A phenylalanine sits on a loop beside a helical surface of leucines and arginines. It marks our site on the target, a bacterial DUF4259 domain-containing protein.

Target sequence: MSVYLSIAPPDGFTRWEDADWDRWLREHPWEVAERVCSRGDWAIFLYQLRQHADRGRKLIEPLLEQLVNERPLSTEQAADLKTALVAARDELAKKPASLLEDTARASHFASPDDVQSMIAGTRSRVGREPTIAEVWSQVLDQVDKVLENAAKERRGVYFGNV

Starting minibinder, 72 residues: SRVREEDLRVVEIDLDAFPSASDAAFEVLLSFLKEGAVRARYTLDGEEGEVVIRHFRDLKRALREILERRER

The two are predicted to dock like this:
């Protein structure tokens, strides 16, 4: 199952459940919504974000709030997420990807082999020892893309299947 | 397909080990994202409990309870 991030639906949506989310996706074009990654990769990403970026908490707490309150994040919250994303990405860019091997062992959310494969694939792509930010660049880019689009459309955002 | 409760994966979580209610709630979220449907056995405020989480609706209820029972 995939995690999606979208610009918030129009007025009138005040609750989100799996069935409501699935119905919304079928009834609305995806021109402003992006697939971020698998649910499993999202769990690994969020765990590693929290472990390796002090600003990671500012990305995670609004996700919990969205889920508990059953509401999209406001325009202001989306702008704050964008700021937090940039700050967290800068922190992750300063750390070698080898640190991820320790968190995989501690987290139970990823096998060490899977993490090693991600690092090896990233090393091949960038041609050197990668940073954590480079391992997660596709996820970070997709989240950033939606936050940028939300700012342009002057709307909030919603994390689906989280 | 619906797995019987006794056949669900059990995840044990010491929610009192986390420095905040948000951290405890986050651990529950990650467990569900990783494992899917689970029986979460937890310790909160020194008391043992269990919640069955099958869908996002169950997850939301569990997260709300954790946040309400501890500081926000």
């Amino acid at each position: 199952m995939s995690v999606y991030l979208s610009i918030a639906p129009p007025d009138g949506f005040t609750r989100w459940e799996d069935a409501d989310w699935d119905r919304w996706l079928r009834e609305h074009p995806w021109e402003v919504a992006e697939r971020v990654c698998s649910r499993g990769d999202w769990a690994i990403f969020l765990y590693q974000l929290r472990q390796h970026a002090d600003r990671g908490r500012k990305l995670i707490e609004p996700l919990l709030e969205q889920l508990v309150n059953e509401r999209p994040l406001s325009t202001e919250q989306a702008a704050d997420l964008k700021t937090a994303l940039v700050a967290a990405r800068d922190e992750l860019a300063k750390k070698p990807a080898s640190l991820l091997e320790d968190t995989a062992r501690a987290s139970h959310f990823a096998s060490p082999d899977d993490v090693q494969s991600m690092i090896a694939g990233t090393r091949s792509r960038v041609g050197r020892e990668p940073t954590i930010a480079e391992v997660w660049s596709q996820v970070l880019d997709q989240v950033d893309k939606v936050l940028e689009n939300a700012a342009k459309e002057r709307r909030g955002v919603y994390f689906g299947n989280v | 397909s619906r797995v019987r409760e006794e056949d669900l994966r059990v995840v044990e979580i010491d929610l009192d080990a986390f420095p905040s209610a948000s951290d405890a709630a986050f651990e529950v979220l990650l467990s569900f994202l990783k494992e899917g449907a689970v029986r979460a056995r937890y310790t909160l405020d020194g008391e043992e409990g269990e919640v069955v989480i099958r869908h996002f609706r169950d997850l939301k209820r569990a997260l709300r309870e954790i946040l309400e029972r501890r500081e926000r």

All structures here are predicted, and every effect on binding is computed from them rather than measured.

The binder's first helix lays Phe26, Leu29, Leu30 and Leu33 along the target's helices and reaches that loop residue, Phe109. Its second helix meets target Leu67, Val68, Glu70 and Val162. Each mutant is made from the best binder so far, the incumbent.

What happens if we change lysine 34 to tyrosine, on the first helix?

Prediction: The change is helpful, and we keep it. Lysine rests only on target Phe109, whereas tyrosine also reaches Ala43 and Ile44. The ring probably covers more nonpolar surface, although binder Leu33 loses touch with target Arg39.

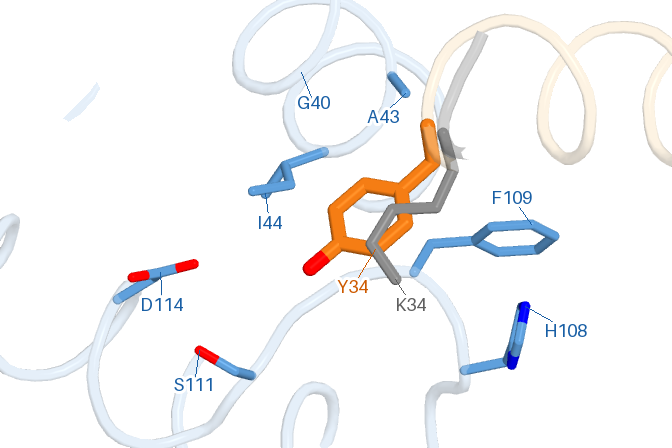
Lysine 34 to tyrosine near target Ala43, Ile44 and Phe109, with the old side chain gray, the new one orange and target residues blue. Dashes in these pictures mark polar contacts in a single prediction; a bond that most other predictions lack is treated as absent in the text.

What about alanine 25 to leucine with glutamate 27 to asparagine?

Prediction: This pair is very harmful. In the incumbent, these first-helix residues lie against target Leu64 and Phe109 respectively. The mutant cannot be placed reliably, so contacts cannot tell us which change is responsible.

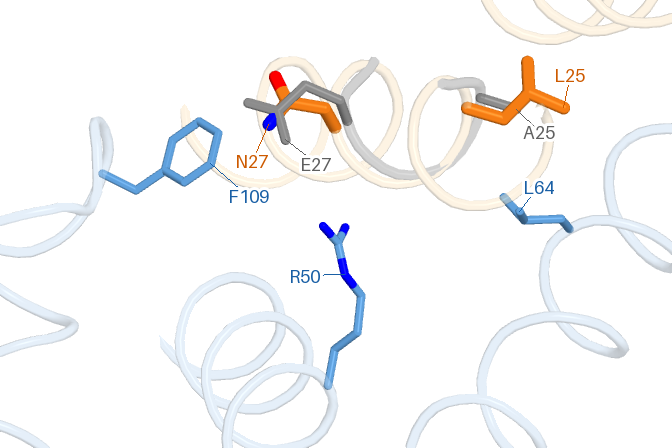
Alanine 25 to leucine and glutamate 27 to asparagine, with target Leu64 and Phe109.

Suppose we combine serine 22 to threonine, glutamate 27 to histidine and lysine 60 to alanine?

Prediction: Together they are helpful, and all three carry forward. Binder Thr22 grazes target Glu61 as well as Leu64, and binder His27 keeps the contact with target Phe109. On the second helix, Ala60 still touches target Glu70 but gives up lysine's salt bridge. Binder Leu33 gains target Trp42, which may contribute, though no single change can take the credit.

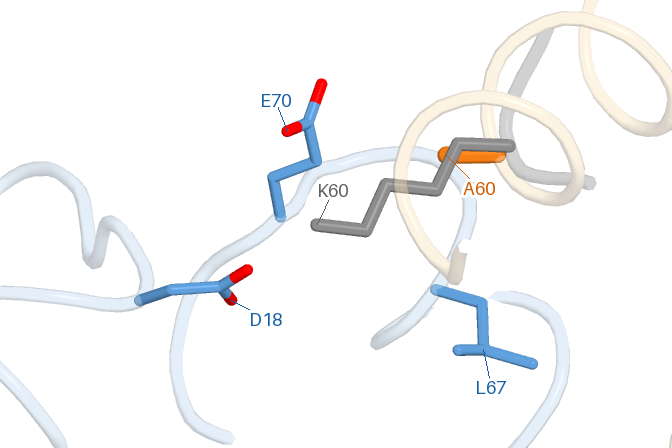
Lysine 60 to alanine, with target Leu67 and Glu70.

How does serine 31 to asparagine fare?

Prediction: It is helpful and gives us a new incumbent. Serine only brushes target Phe109, while the longer asparagine settles against it, perhaps giving the first helix more hold on the loop. Binder Phe56 also picks up target Leu67.

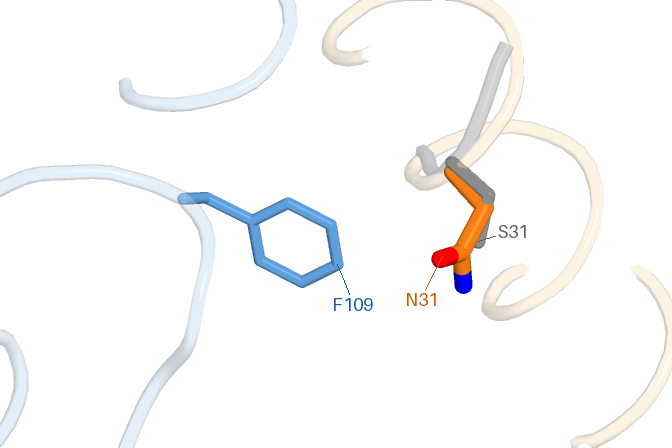
Serine 31 to asparagine, beside target Phe109.

On the second helix, what does arginine 57 to phenylalanine do?

Prediction: The effect is very harmful. Arginine lightly touches target Glu17 and Glu70, and the ring finds no lasting partner. A positive charge may suit these acidic neighbours. Elsewhere, binder Leu30 gains target Leu46, but binder Ala25 and Phe56 lose target Leu64 and Leu67 respectively.

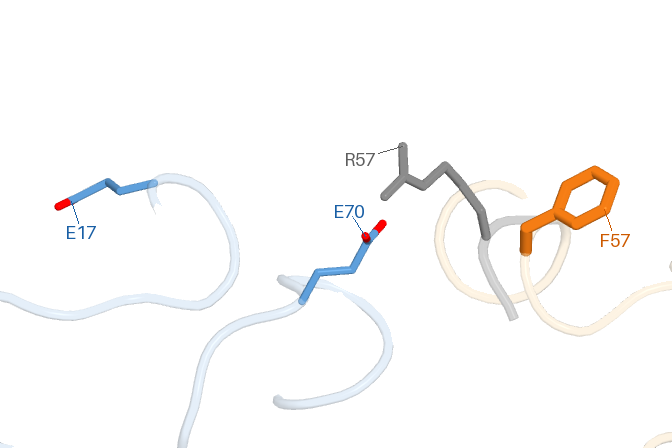
Arginine 57 to phenylalanine, with target Glu17 and Glu70.

What do you expect from threonine 22 to glutamate, phenylalanine 56 to threonine and leucine 63 to phenylalanine?

Prediction: The combination is harmful. Binder Glu22 puts a negative charge where threonine lay against target Glu61. Binder Thr56 hydrogen-bonds to the backbone of target Val162 but lacks the ring's contacts with Leu67 and Asn161. Binder Phe63 spreads from target Leu67 onto Leu64 and Val68, while binder Ala25 and Leu29 lose that Leu64. Repulsion and disturbed packing are both plausible causes.

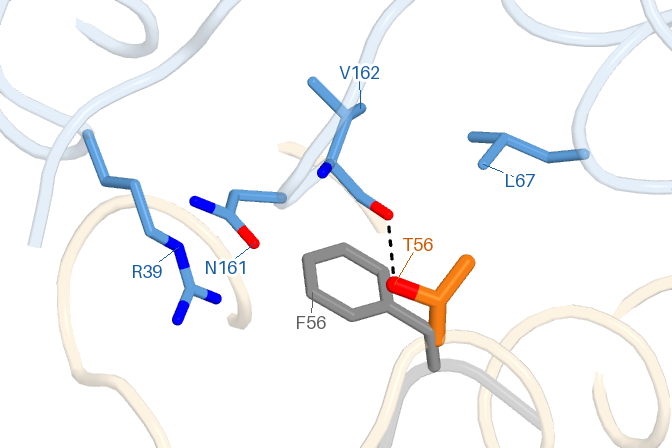
Phenylalanine 56 to threonine, with target Leu67, Asn161 and Val162.

And leucine 30 to phenylalanine, in the middle of the first helix?

Prediction: This one is very harmful. Leucine fits among target Ala43, Tyr47 and Phe109, and the ring trades Ala43 for Leu46. Binder Phe26 shifts off target Leu46 toward Glu61 and Leu64, and binder Leu29 and Leu33 each lose a nonpolar partner. The extra bulk seems to displace its neighbours.

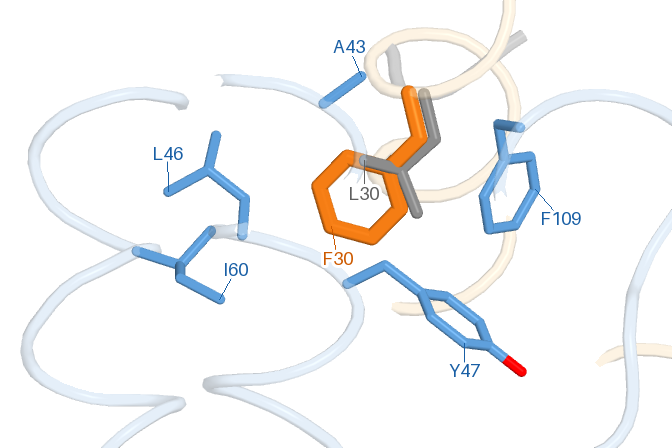
Leucine 30 to phenylalanine, among target Ala43, Leu46, Tyr47 and Phe109.

Where does phenylalanine 26 to methionine with asparagine 31 to lysine leave us?

Prediction: The two together are harmful. Methionine keeps target Arg50 and Ile60 and adds Arg57, Glu61 and Leu64, but leaves Leu46. Lysine, like asparagine, touches target Phe109. Binder Leu30 and Leu33 lose target Ala43 and Trp42 respectively. A flexible chain may anchor the helix less well than a ring, but neither change is tested alone.

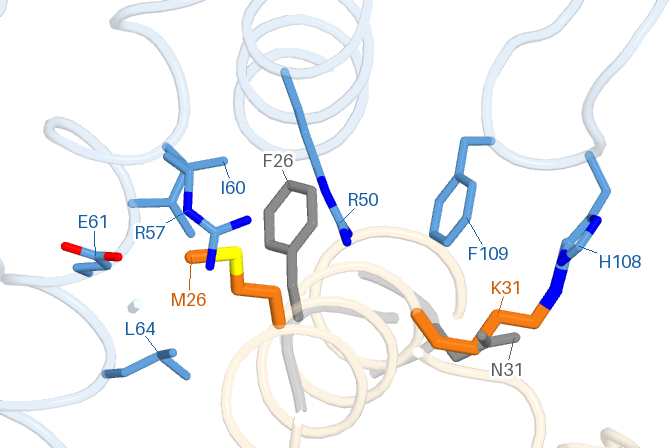
Phenylalanine 26 to methionine and asparagine 31 to lysine, with target Arg50, Ile60 and Phe109.

What follows from leucine 33 to valine, arginine 57 to leucine and leucine 67 to valine?

Prediction: The set is very harmful, and no trustworthy complex emerges. In the incumbent, Leu33 nestles among target Arg39, Trp42, Ala43 and Val162, while the other two residues make only glancing contact. Valine may be too short at position 33, though losing the charge at 57 could also matter.

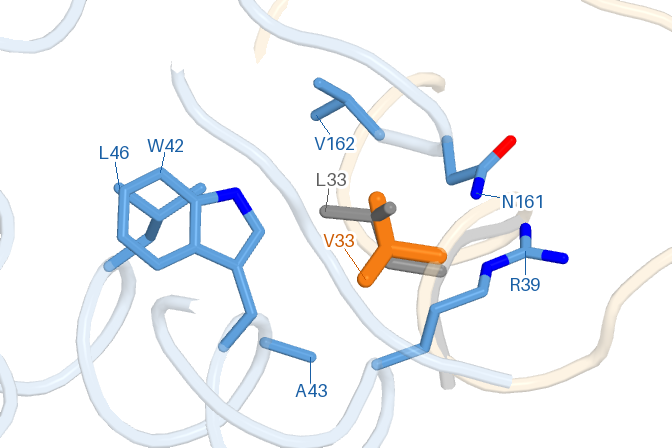
Leucine 33 to valine, among target Arg39, Trp42, Ala43 and Val162.

How about leucine 29 to asparagine with phenylalanine 32 to alanine?

Prediction: These changes are very harmful and leave the binder's position uncertain. The incumbent's Leu29 lies on target Leu64 and Leu67, whereas its Phe32 just skims target Arg39. A polar amide facing two leucines is the likelier problem, but the pair does not settle that.

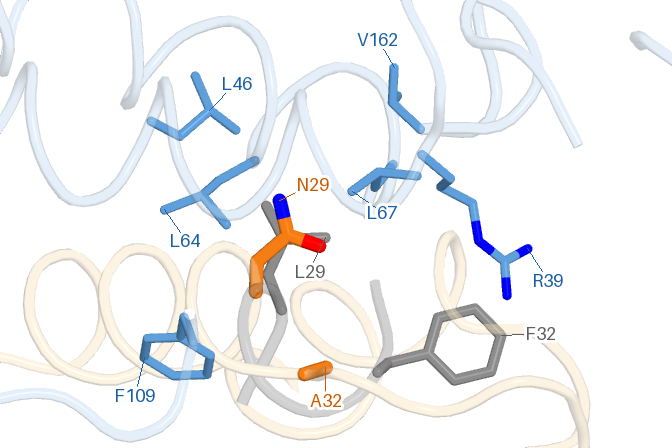
Leucine 29 to asparagine and phenylalanine 32 to alanine, overlaid on the earlier pose near target Arg39, Leu64 and Leu67.

What if we change phenylalanine 26 to tyrosine, leucine 30 to methionine and leucine 63 to phenylalanine?

Prediction: The result is very harmful. The original side chains cover nonpolar surface that includes target Leu46, Ile60, Tyr47 and Leu67. Their replacements may fit it poorly, but without a dependable structure the cause stays open.

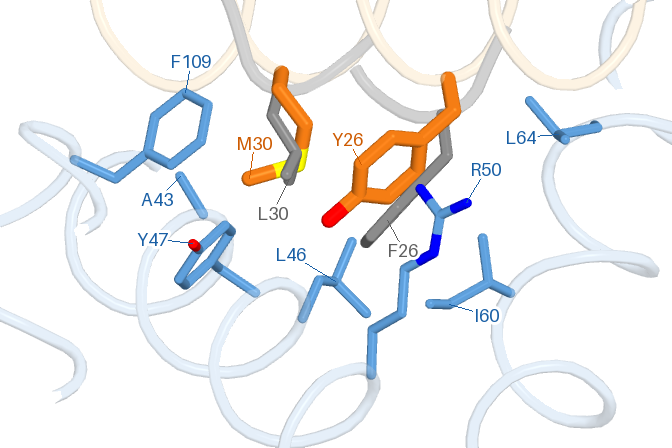
Phenylalanine 26 to tyrosine and leucine 30 to methionine, with target Leu46, Tyr47 and Ile60.

What comes of leucine 59 to phenylalanine, on the second helix?

Prediction: It is very harmful. Leucine hardly reaches target Leu67, and the ring presses on both Leu64 and Leu67. Yet binder Leu33 and Phe56 lose target Val162, and binder Asn31 leaves target Phe109. The local gain apparently costs the fit elsewhere.

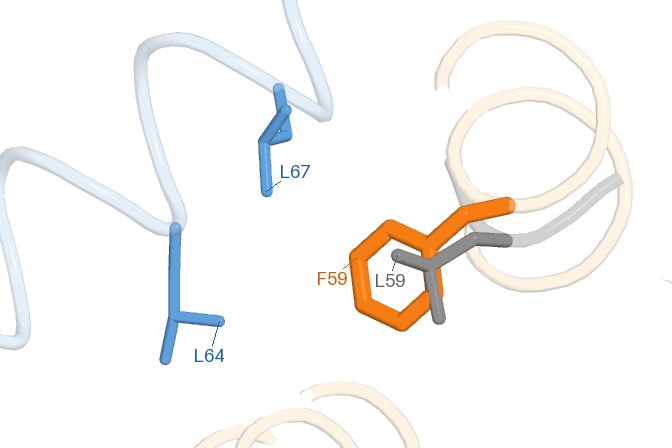
Leucine 59 to phenylalanine, with target Leu64 and Leu67.

How would you judge aspartate 23 to arginine, arginine 57 to histidine and arginine 64 to histidine?

Prediction: Together they are very harmful, with no convincing bound arrangement. The changes remove salt bridges from binder Asp23 to target Arg50 and from binder Arg64 to target Glu70, along with the charge at 57. The new arginine may also repel target Arg50.

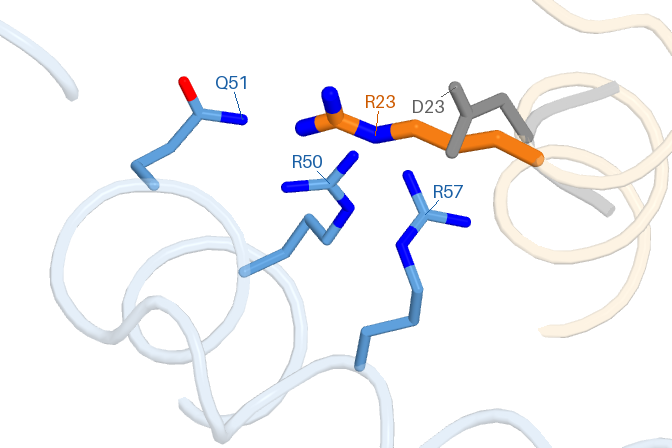
Aspartate 23 to arginine, overlaid on the earlier pose near target Arg50 and Arg57.

What does leucine 33 to aspartate do by itself?

Prediction: The change is very harmful, and the binder has no reliable placement. Leucine fills the space by target Trp42, Ala43 and Val162. Burying a short, charged side chain there is probably too costly, even with target Arg39 nearby.

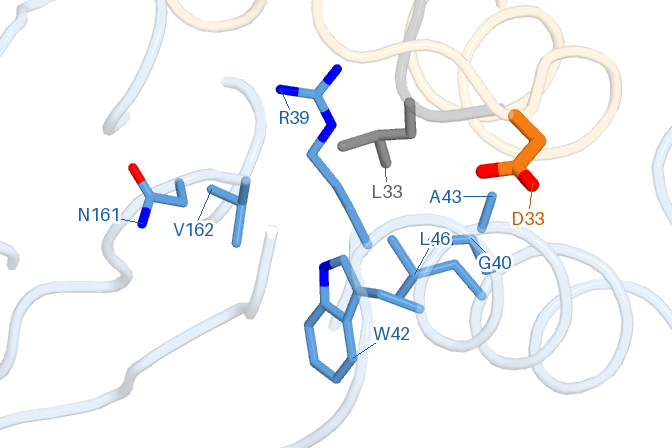
Leucine 33 to aspartate, overlaid on the earlier pose near target Arg39, Trp42 and Val162.

Suppose we change alanine 25 to methionine and tyrosine 34 to lysine?

Prediction: The pair is helpful, and this mutant becomes the incumbent. Methionine stays on target Leu64. Lysine keeps target Phe109 but loses tyrosine's hydrogen bond to that backbone and its contact with Ala43. Binder Leu29 gains target Leu63, and binder Leu63 gains target Val68. Since tyrosine beats lysine in the earlier single change, methionine may supply the benefit, though the background now differs.

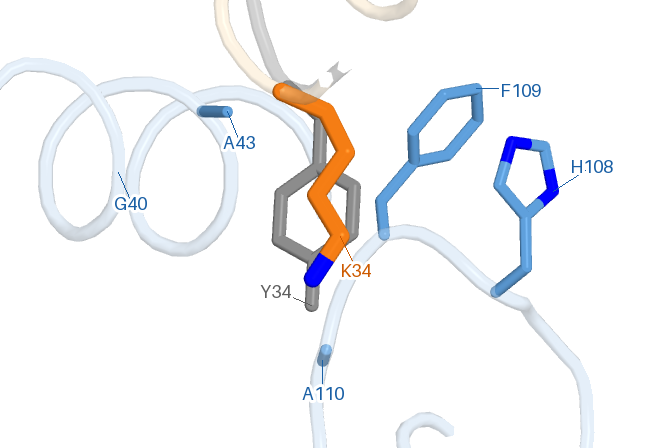
Tyrosine 34 to lysine, with target Ala43 and Phe109.

What about leucine 67 to glycine, on the second helix?

Prediction: This is harmful, so the incumbent stays. Leucine only grazes target Val68, and glycine makes no consistent contact. So small a loss explains little; glycine may also loosen the helix.

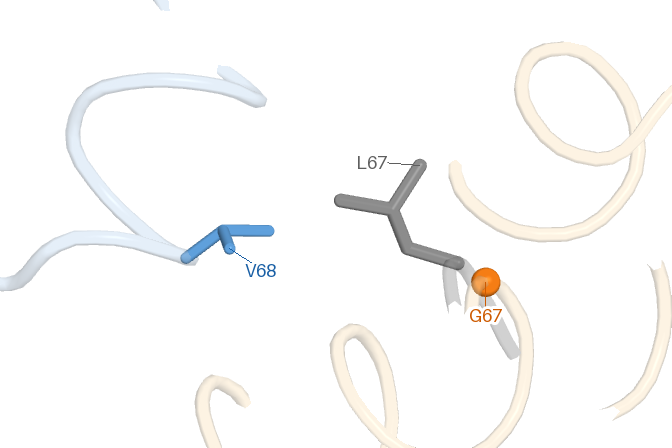
Leucine 67 to glycine, beside target Val68.

The best design overall carries serine 22 to threonine, alanine 25 to methionine, glutamate 27 to histidine, serine 31 to asparagine and lysine 60 to alanine. It is predicted to be far better than the start, with a confidently modelled interface.

Final sequence: SRVREEDLRVVEIDLDAFPSATDAMFHVLLNFLKEGAVRARYTLDGEEGEVVIRHFRDLARALREILERRER

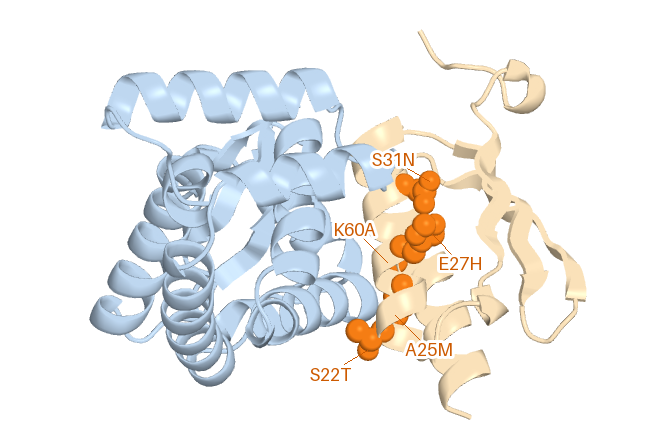
The final complex, with the target pale blue, the binder pale orange and side chains that differ from the start as orange spheres.

So what does this target want? The predictions favor a nonpolar stripe on the binder's first helix: phenylalanine at 26 against target Leu46 and Ile60, and leucines at 29, 30 and 33 against target Leu64, Tyr47 and Trp42 respectively. On the second helix, they favor keeping Phe56 by target Val162, and Leu59 and Leu63 on target Leu67. The margins allow more variety, with binder Met25 on target Leu64 and binder His27, Asn31 and Lys34 around target Phe109.

They also favor complementary charges: binder Asp23 facing target Arg50, and binder Arg57 and Arg64 near target Glu70. They argue against aromatic rings at binder positions 30, 57 and 59, polar or charged residues in the stripe, and glycine at 67. A larger side chain can touch more of the target and still leave the whole interface worse off.